# Nanobody edits against a DUF1801 domain-containing protein

Target, from the Bacteroidota/Chlorobiota group: MTILDQYLKTIPASHHELVQFLDSVITGAAPMLTSSLKWSNLTYGASKNACAIVTHKNHVNLQFFQGAHLNDPQSLLMGTGKDMRHIKYASVDEIDAEYVAILLHQAISR

Starting nanobody binder, numbered sequentially: QVQLQESGGGLVMTGGSLRLSCAVSGRYVFPFGMAWFRQAPGKEREFVSGMTFVDKNTYSADSVKDRFTISRDKTKNTVYLQMNSLKPEDTAVYYCAAPARYPLVVSTTPGDYDYWGQGTQVTVSS

Folding the sequences together gives this model.
Amino acid sequence: MTILDQYLKTIPASHHELVQFLDSVITGAAPMLTSSLKWSNLTYGASKNACAIVTHKNHVNLQFFQGAHLNDPQSLLMGTGKDMRHIKYASVDEIDAEYVAILLHQAISR
Amino acid sequence: QVQLQESGGGLVMTGGSLRLSCAVSGRYVFPFGMAWFRQAPGKEREFVSGMTFVDKNTYSADSVKDRFTISRDKTKNTVYLQMNSLKPEDTAVYYCAAPARYPLVVSTTPGDYDYWGQGTQVTVSS
Repeated sequence: MTILDQYLKTIPASHHELVQFLDSVITGAAPMLTSSLKWSNLTYGASKNACAIVTHKNHVNLQFFQGAHLNDPQSLLMGTGKDMRHIKYASVDEIDAEYVAILLHQAISR
Repeated sequence: QVQLQESGGGLVMTGGSLRLSCAVSGRYVFPFGMAWFRQAPGKEREFVSGMTFVDKNTYSADSVKDRFTISRDKTKNTVYLQMNSLKPEDTAVYYCAAPARYPLVVSTTPGDYDYWGQGTQVTVSS
């Protein structure tokens, strides 16, 4: 049983497709990252945490731990914390996989 | 899985043009690159042209680089191969292929591609 499968068991089935697609984008764009469950969220990292999938009742967030420091020309990152930002998704169709890859590559050490 | 559907093949005269399309879709996988390969009867499958989607790198085999152009419509998630100045030696079944892994460069090796379409026939007559 994968970490993704374990995470899916903890969230509503209505979000499974969205979370599965986000996972495929993250693992496809950044295969050096490993996943784990941290704070009940599907968290991706190497030496440091890069991003996490955070599921809420009506939406799914892609959270970037250093999001305030990323170049975000489309202004998709939301949040008011010191460092953390997120993108909010309600459906698979809202995911711009190429833009997620651009943000993610900034978030990891290159 | 990624689903690939080629279209646009057919019969064309020497010197003519065709545009091949590859509709790329995936329920649980998003490919970040795509390539066209071709196979003539009795020959090995050979690389034609490919691209990466994020860095937008393109690369084409020397035999076609002045005549074939690869492009992508992101909104339709469709990749095209514009084939101009066609020659009889371009006759082949053309396949689109996509990698499961993020492509750092355009690979010319069929084994680096995990998903393949069914192919579309291009026939160039004298």

Nothing here has been assayed; all structures and effects on binding are a model's predictions.

## G26M, Y28H and F30L

All three edits fall in the binder's CDR1. Gly26 grazes target Phe21, Tyr28 rests on target Gln20, and Phe30 packs against target Phe21 and Ala97. This mutant has diminished predicted binding. It cannot be placed reliably on the target, and no single edit can be blamed.

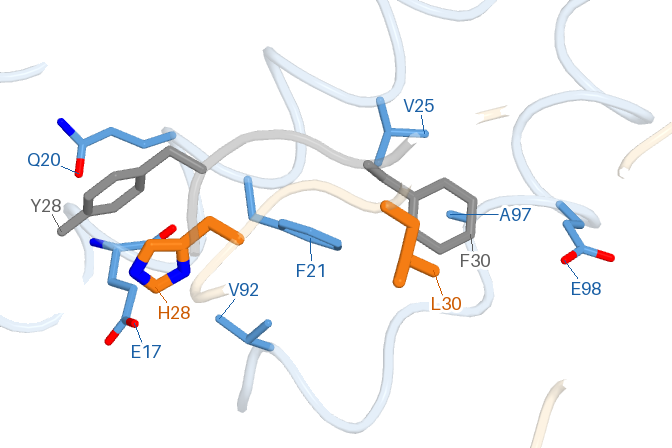
F30L and Y28H overlaid on the earlier pose near target Gln20, Phe21 and Ala97, with old side chains gray, new ones orange and target residues blue. These views use one predicted model apiece and draw its polar contacts as dashes; the discussion ignores those that don't recur across predictions.

## F32Y and Y102T

Binder Phe32, in CDR1, covers target Gly28, Ala29, Ala97 and Ala101, while Tyr102, in CDR3, lies against target Ala29 and His105. With these edits, affinity will probably decrease sharply. No dependable pose emerges. An added hydroxyl may suit the nonpolar patch poorly, or threonine may be too short to replace a ring.

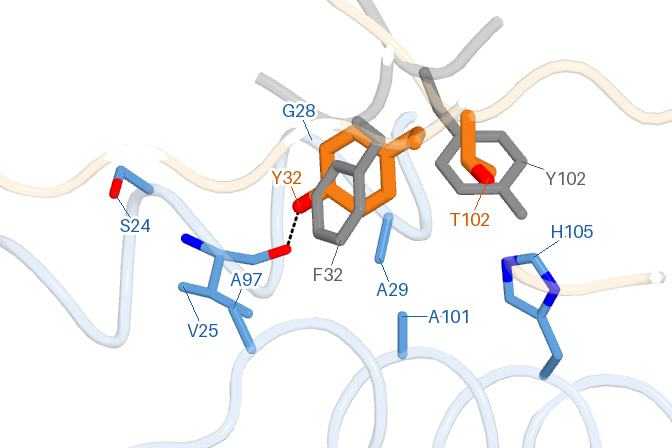
F32Y and Y102T near target Gly28, Ala29, Ala101 and His105.

## P31V and P103L

Neither binder proline, Pro31 in CDR1 or Pro103 in CDR3, holds a steady target contact. In this mutant, predicted recognition is better, and it becomes the parent sequence.

The new residues also lack steady contacts, but binder Tyr28 moves from target Gln20 to Phe21 and Val92 and hydrogen-bonds to Glu17. Binder Val54 leaves target Glu98. Removing one or both prolines may let the loops settle differently.

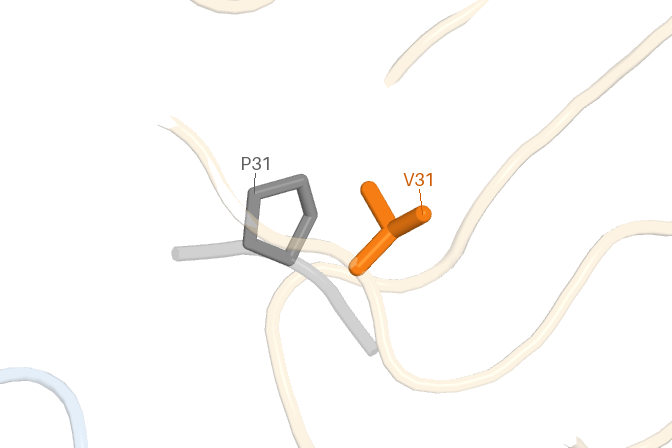
P31V, with no target residue close enough to draw.

## V29T, P99F and R101Q

Binder Val29, in CDR1, brushes target Phe21. In CDR3, Pro99 has no steady contact and Arg101 just reaches target Gly28. Modelled binding is enhanced, and all three edits join the parent sequence.

Thr29 and Gln101 keep those faint contacts, Gln101 also skims target Pro31, and Phe99 makes no lasting contact. These small differences do not explain the gain.

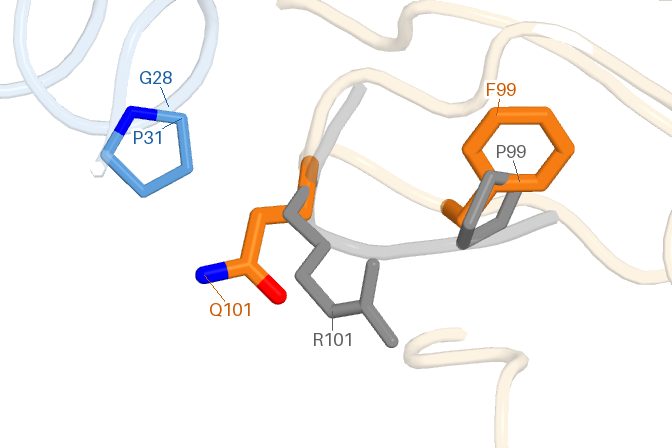
R101Q and P99F, with target Gly28 and Pro31.

## Y28E, F32I and Y102Q

Binder Tyr28 engages target Glu17, Phe21 and Val92, and Phe32 covers the glycine and alanine patch. Tyr102 meets target Ala29 and His105 and forms a backbone-to-backbone hydrogen bond with Gly28. With all three replaced, affinity is expected to fall steeply. The pose is uncertain, plausibly because so much aromatic surface disappears at once.

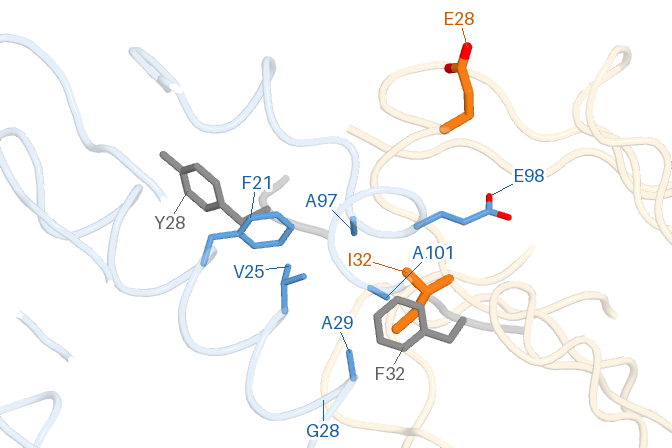
F32I and Y28E near target Phe21, Gly28, Ala29 and Ala97.

## V54Y

Binder Val54, in CDR2, sits against target Ala101. In the V54Y mutant, predicted recognition is far poorer. Tyrosine loses that contact and only grazes target Ile102, suggesting that a large ring does not fit where valine nestles against the helix.

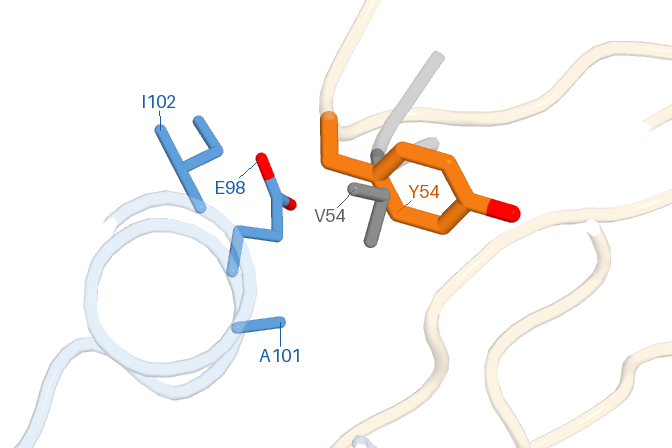
V54Y beside target Glu98, Ala101 and Ile102.

## F30M, F53Q and Y102N

Binder Phe30 spans target Phe21, Ser24, Val25 and Ala97, Phe53 in CDR2 leans on target Glu98, and Tyr102 contacts target Gly28, Ala29 and His105. Computed binding is greatly diminished. The mutant finds no convincing pose; flexible or polar side chains may be poor substitutes for these rings, though their separate costs are unknown.

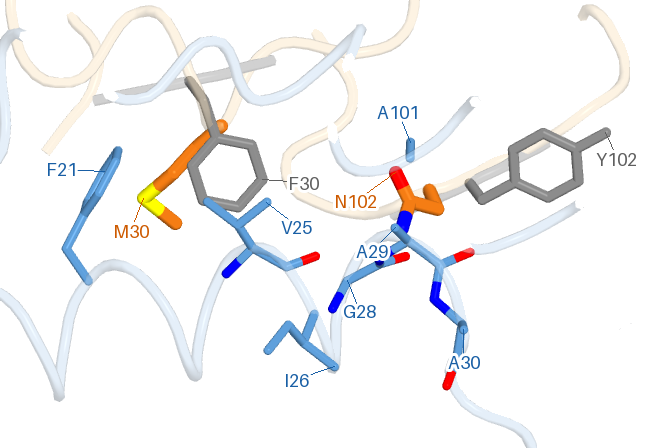
Y102N and F30M overlaid on the earlier pose near target Phe21, Val25, Gly28 and Ala29.

## Y28E

Binder Tyr28 hydrogen-bonds to target Glu17 and packs on it, Phe21 and Val92. With Y28E alone, affinity is predicted to increase, and the edit enters the parent sequence.

Glu28 lies against target Gln20 instead. Binder Arg27 gains a salt bridge to target Asp93, and Val54 gains contact with target Ile102. Moving position 28 aside may give Arg27 better access to the acidic patch. The earlier loss with Y28E therefore seems to involve its companions, F32I and Y102Q.

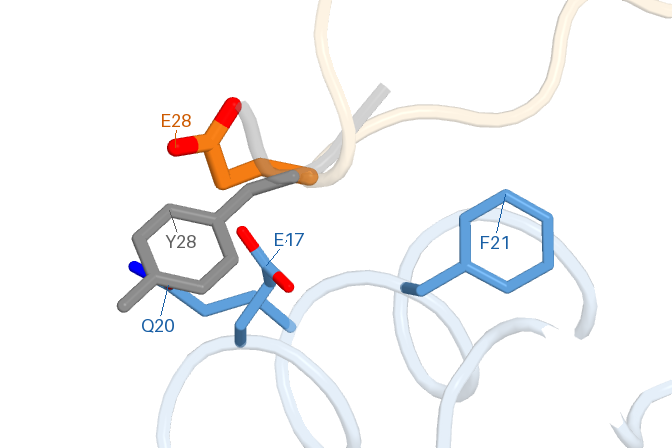
Y28E near target Glu17, Gln20 and Phe21, with the old binder laid onto the new pose.

## E28Y, T29V and Q101R

These edits restore starting residues. In the parent sequence, Glu28 touches target Gln20, Thr29 rests on target Ser24, and Gln101 skims target Gly28. Predicted recognition is essentially intact, and the parent sequence stays.

Tyr28 packs on target Glu17 and Gln20, while Val29 and Arg101 make only glancing contacts. The restored residues seem about as suitable as a set, which hints that the retained Phe99 contributed to the earlier gain.

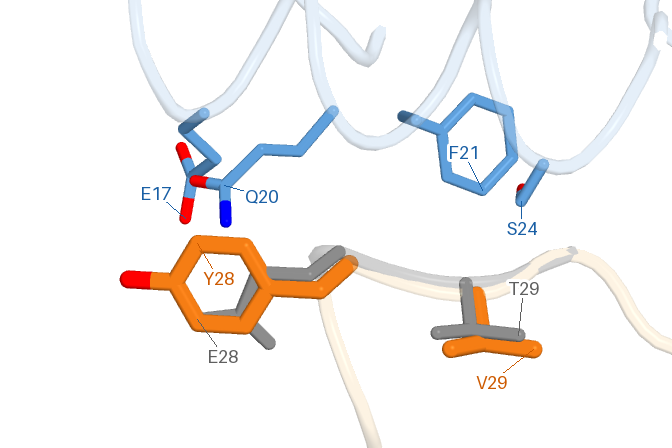
E28Y and T29V near target Glu17, Gln20, Phe21 and Ser24.

## F30I and Y102V

Binder Phe30 packs against target Phe21, Val25, Ala97 and Glu98, and its backbone hydrogen-bonds to Ser24. Tyr102 contacts target His105 and the Gly28 backbone. This mutant's modelled binding is much diminished.

Ile30 touches target Phe21, Ser24 and Val25 but misses Ala97 and Glu98. Val102 keeps the tyrosine's contacts and adds target Ala29. Binder Phe32 shifts from target Val25 toward Ala97 and Ala101. Hydrophobicity alone seems insufficient, perhaps because the shorter side chains fill less space.

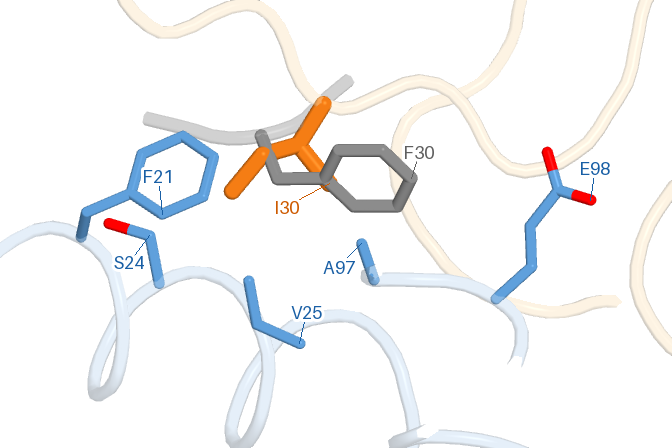
F30I among target Phe21, Ser24, Val25, Ala97 and Glu98.

## R27K

Binder Arg27, in CDR1, packs on target Glu17 and forms salt bridges with it and Asp93. With R27K, affinity will probably stay about level, so the parent sequence keeps arginine. Lys27 retains the packing without either bridge. The bridges thus look dispensable, at least while a long, positive side chain remains.

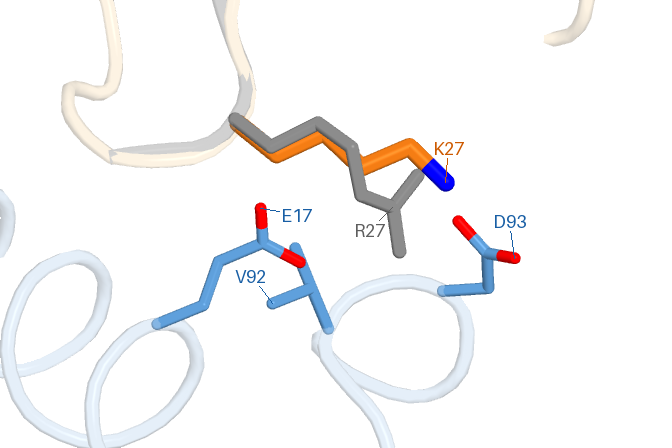
R27K near target Glu17, Val92 and Asp93.

## E28R, A100S and Y102S

Binder Glu28 rests on target Gln20, Ala100 in CDR3 grazes target Gly28, and Tyr102 meets target Gly28 and His105. In this mutant, computed recognition is much poorer.

Arg28 bridges target Glu17 and Asp93, while Arg27 loses its Asp93 bridge, so the arginines may compete. Ser100 changes little. Ser102 keeps the backbone bond but trades target His105 for Ala29, another possible cost.

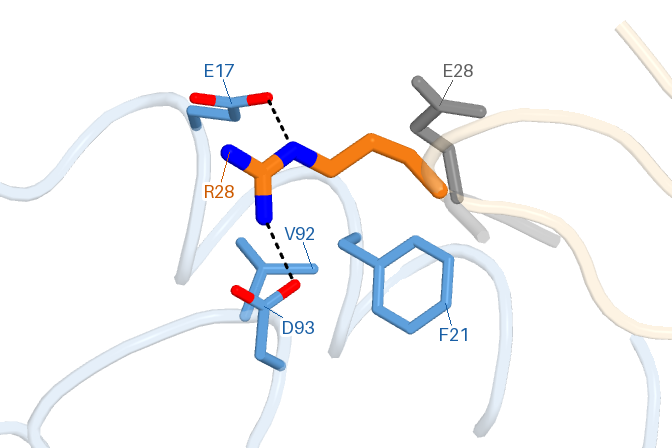
E28R near target Glu17, Phe21, Val92 and Asp93, with the old binder laid onto the new pose.

## R27T and F53D

Binder Arg27 pairs with target Glu17 and Asp93, and Phe53 lies against target Glu98. Predicted binding is severely diminished, with no trustworthy pose. Threonine removes a complementary charge, and aspartate would put a negative charge beside Glu98; either could account for the loss.

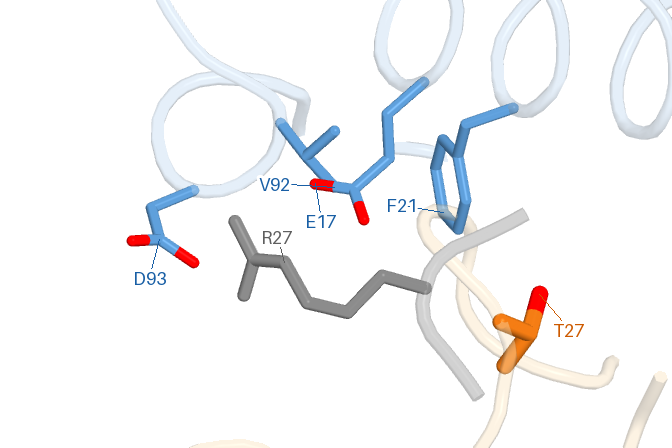
R27T overlaid on the earlier pose near target Glu17, Val92 and Asp93.

## R27G and A100G

These edits remove the binder side chains that bridge target Glu17 and Asp93 and brush target Gly28, respectively. Affinity is expected to decrease. Gly27 only skims target Glu17, Phe21 and Val92, while Gly100 stays near target Gly28. Lost packing and charge at position 27 may be responsible, although glycines could also loosen the loops.

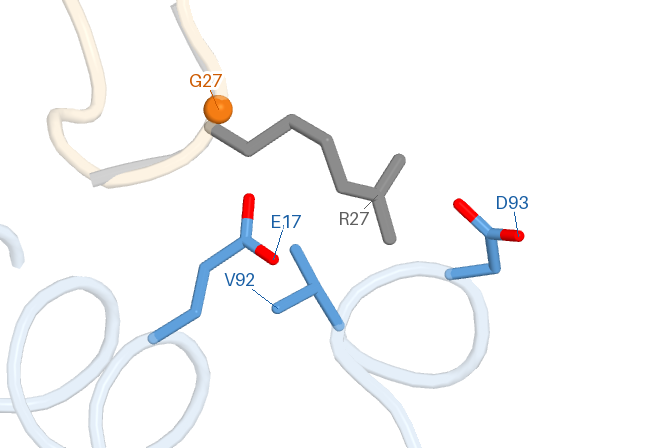
R27G near target Glu17, Val92 and Asp93.

## F30S

Binder Phe30 reaches from target Phe21 and Val25 across to Ala97 and Glu98. In the F30S mutant, predicted recognition is far poorer.

Ser30 keeps target Phe21 and the backbone bond to Ser24 but loses the rest, and binder Val54 lets go of target Ala101 and Ile102. This lone edit suggests that the ring anchors the binder across both helices.

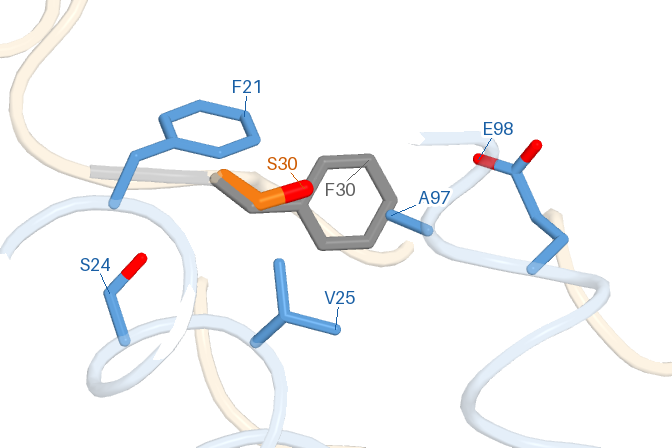
F30S among target Phe21, Ser24, Val25, Ala97 and Glu98.

## T29R

Binder Thr29 packs against target Ser24. This mutant's computed binding is strongly diminished. Arg29 still touches Ser24, and binder Val54 loses target Ile102. The contacts explain little, but since threonine and valine are both tolerated, arginine's length or charge may be the problem.

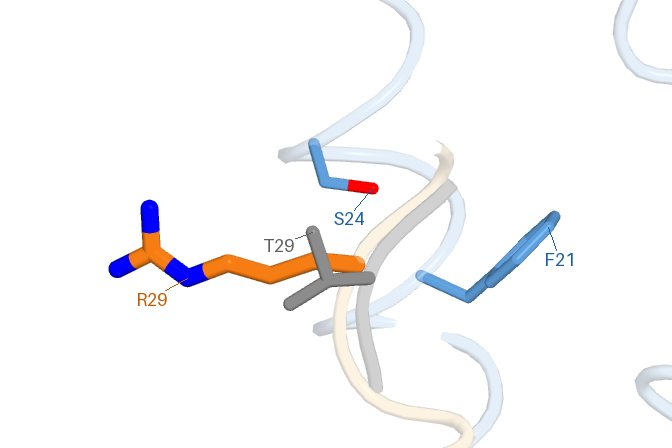
T29R beside target Phe21 and Ser24.

## The best design and what the target favors

The best design arises with the lone Y28E edit and also carries V29T, P31V, P99F, R101Q and P103L. Its interface is confidently modelled, and its predicted binding is far better than the starting nanobody's.

Final sequence: QVQLQESGGGLVMTGGSLRLSCAVSGRETFVFGMAWFRQAPGKEREFVSGMTFVDKNTYSADSVKDRFTISRDKTKNTVYLQMNSLKPEDTAVYYCAAFAQYLLVVSTTPGDYDYWGQGTQVTVSS

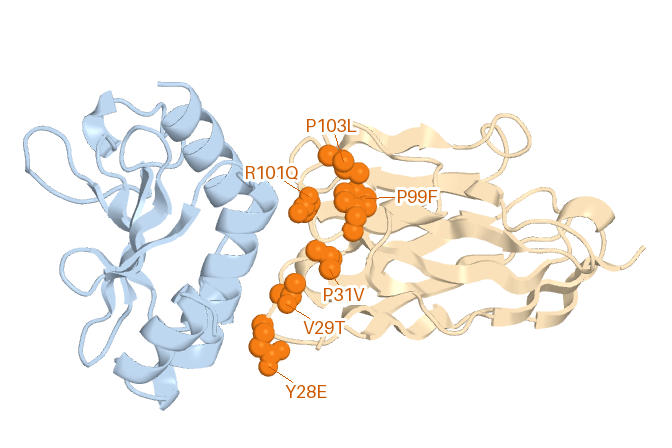
The final complex, with the target pale blue, the binder pale orange and side chains changed from the start as orange spheres.

The predictions favor aromatic coverage of the target's helical face. Binder Phe30, over target Phe21, Val25 and Ala97, has the clearest support. Phe32 on target Gly28 and Ala29, Phe53 on Glu98, and Tyr102 on His105 also look worth keeping: every mutant replacing one fares far worse, though none is changed alone.

Around this core, the predictions favor positive residues facing the target's acids, with arginine or lysine at binder position 27 near target Glu17. Framework Arg72 and Lys74, never edited, form salt bridges to target Glu98, and Lys74 also to Asp96.

Compact side chains suit binder positions 29 and 54, while position 28 accepts glutamate or tyrosine. Replacing loop prolines that lack steady contacts accompanies predicted gains. The edits to avoid are shrinking Phe30, placing tyrosine at 54 or arginine at 29, and probably putting an acid opposite target Glu98.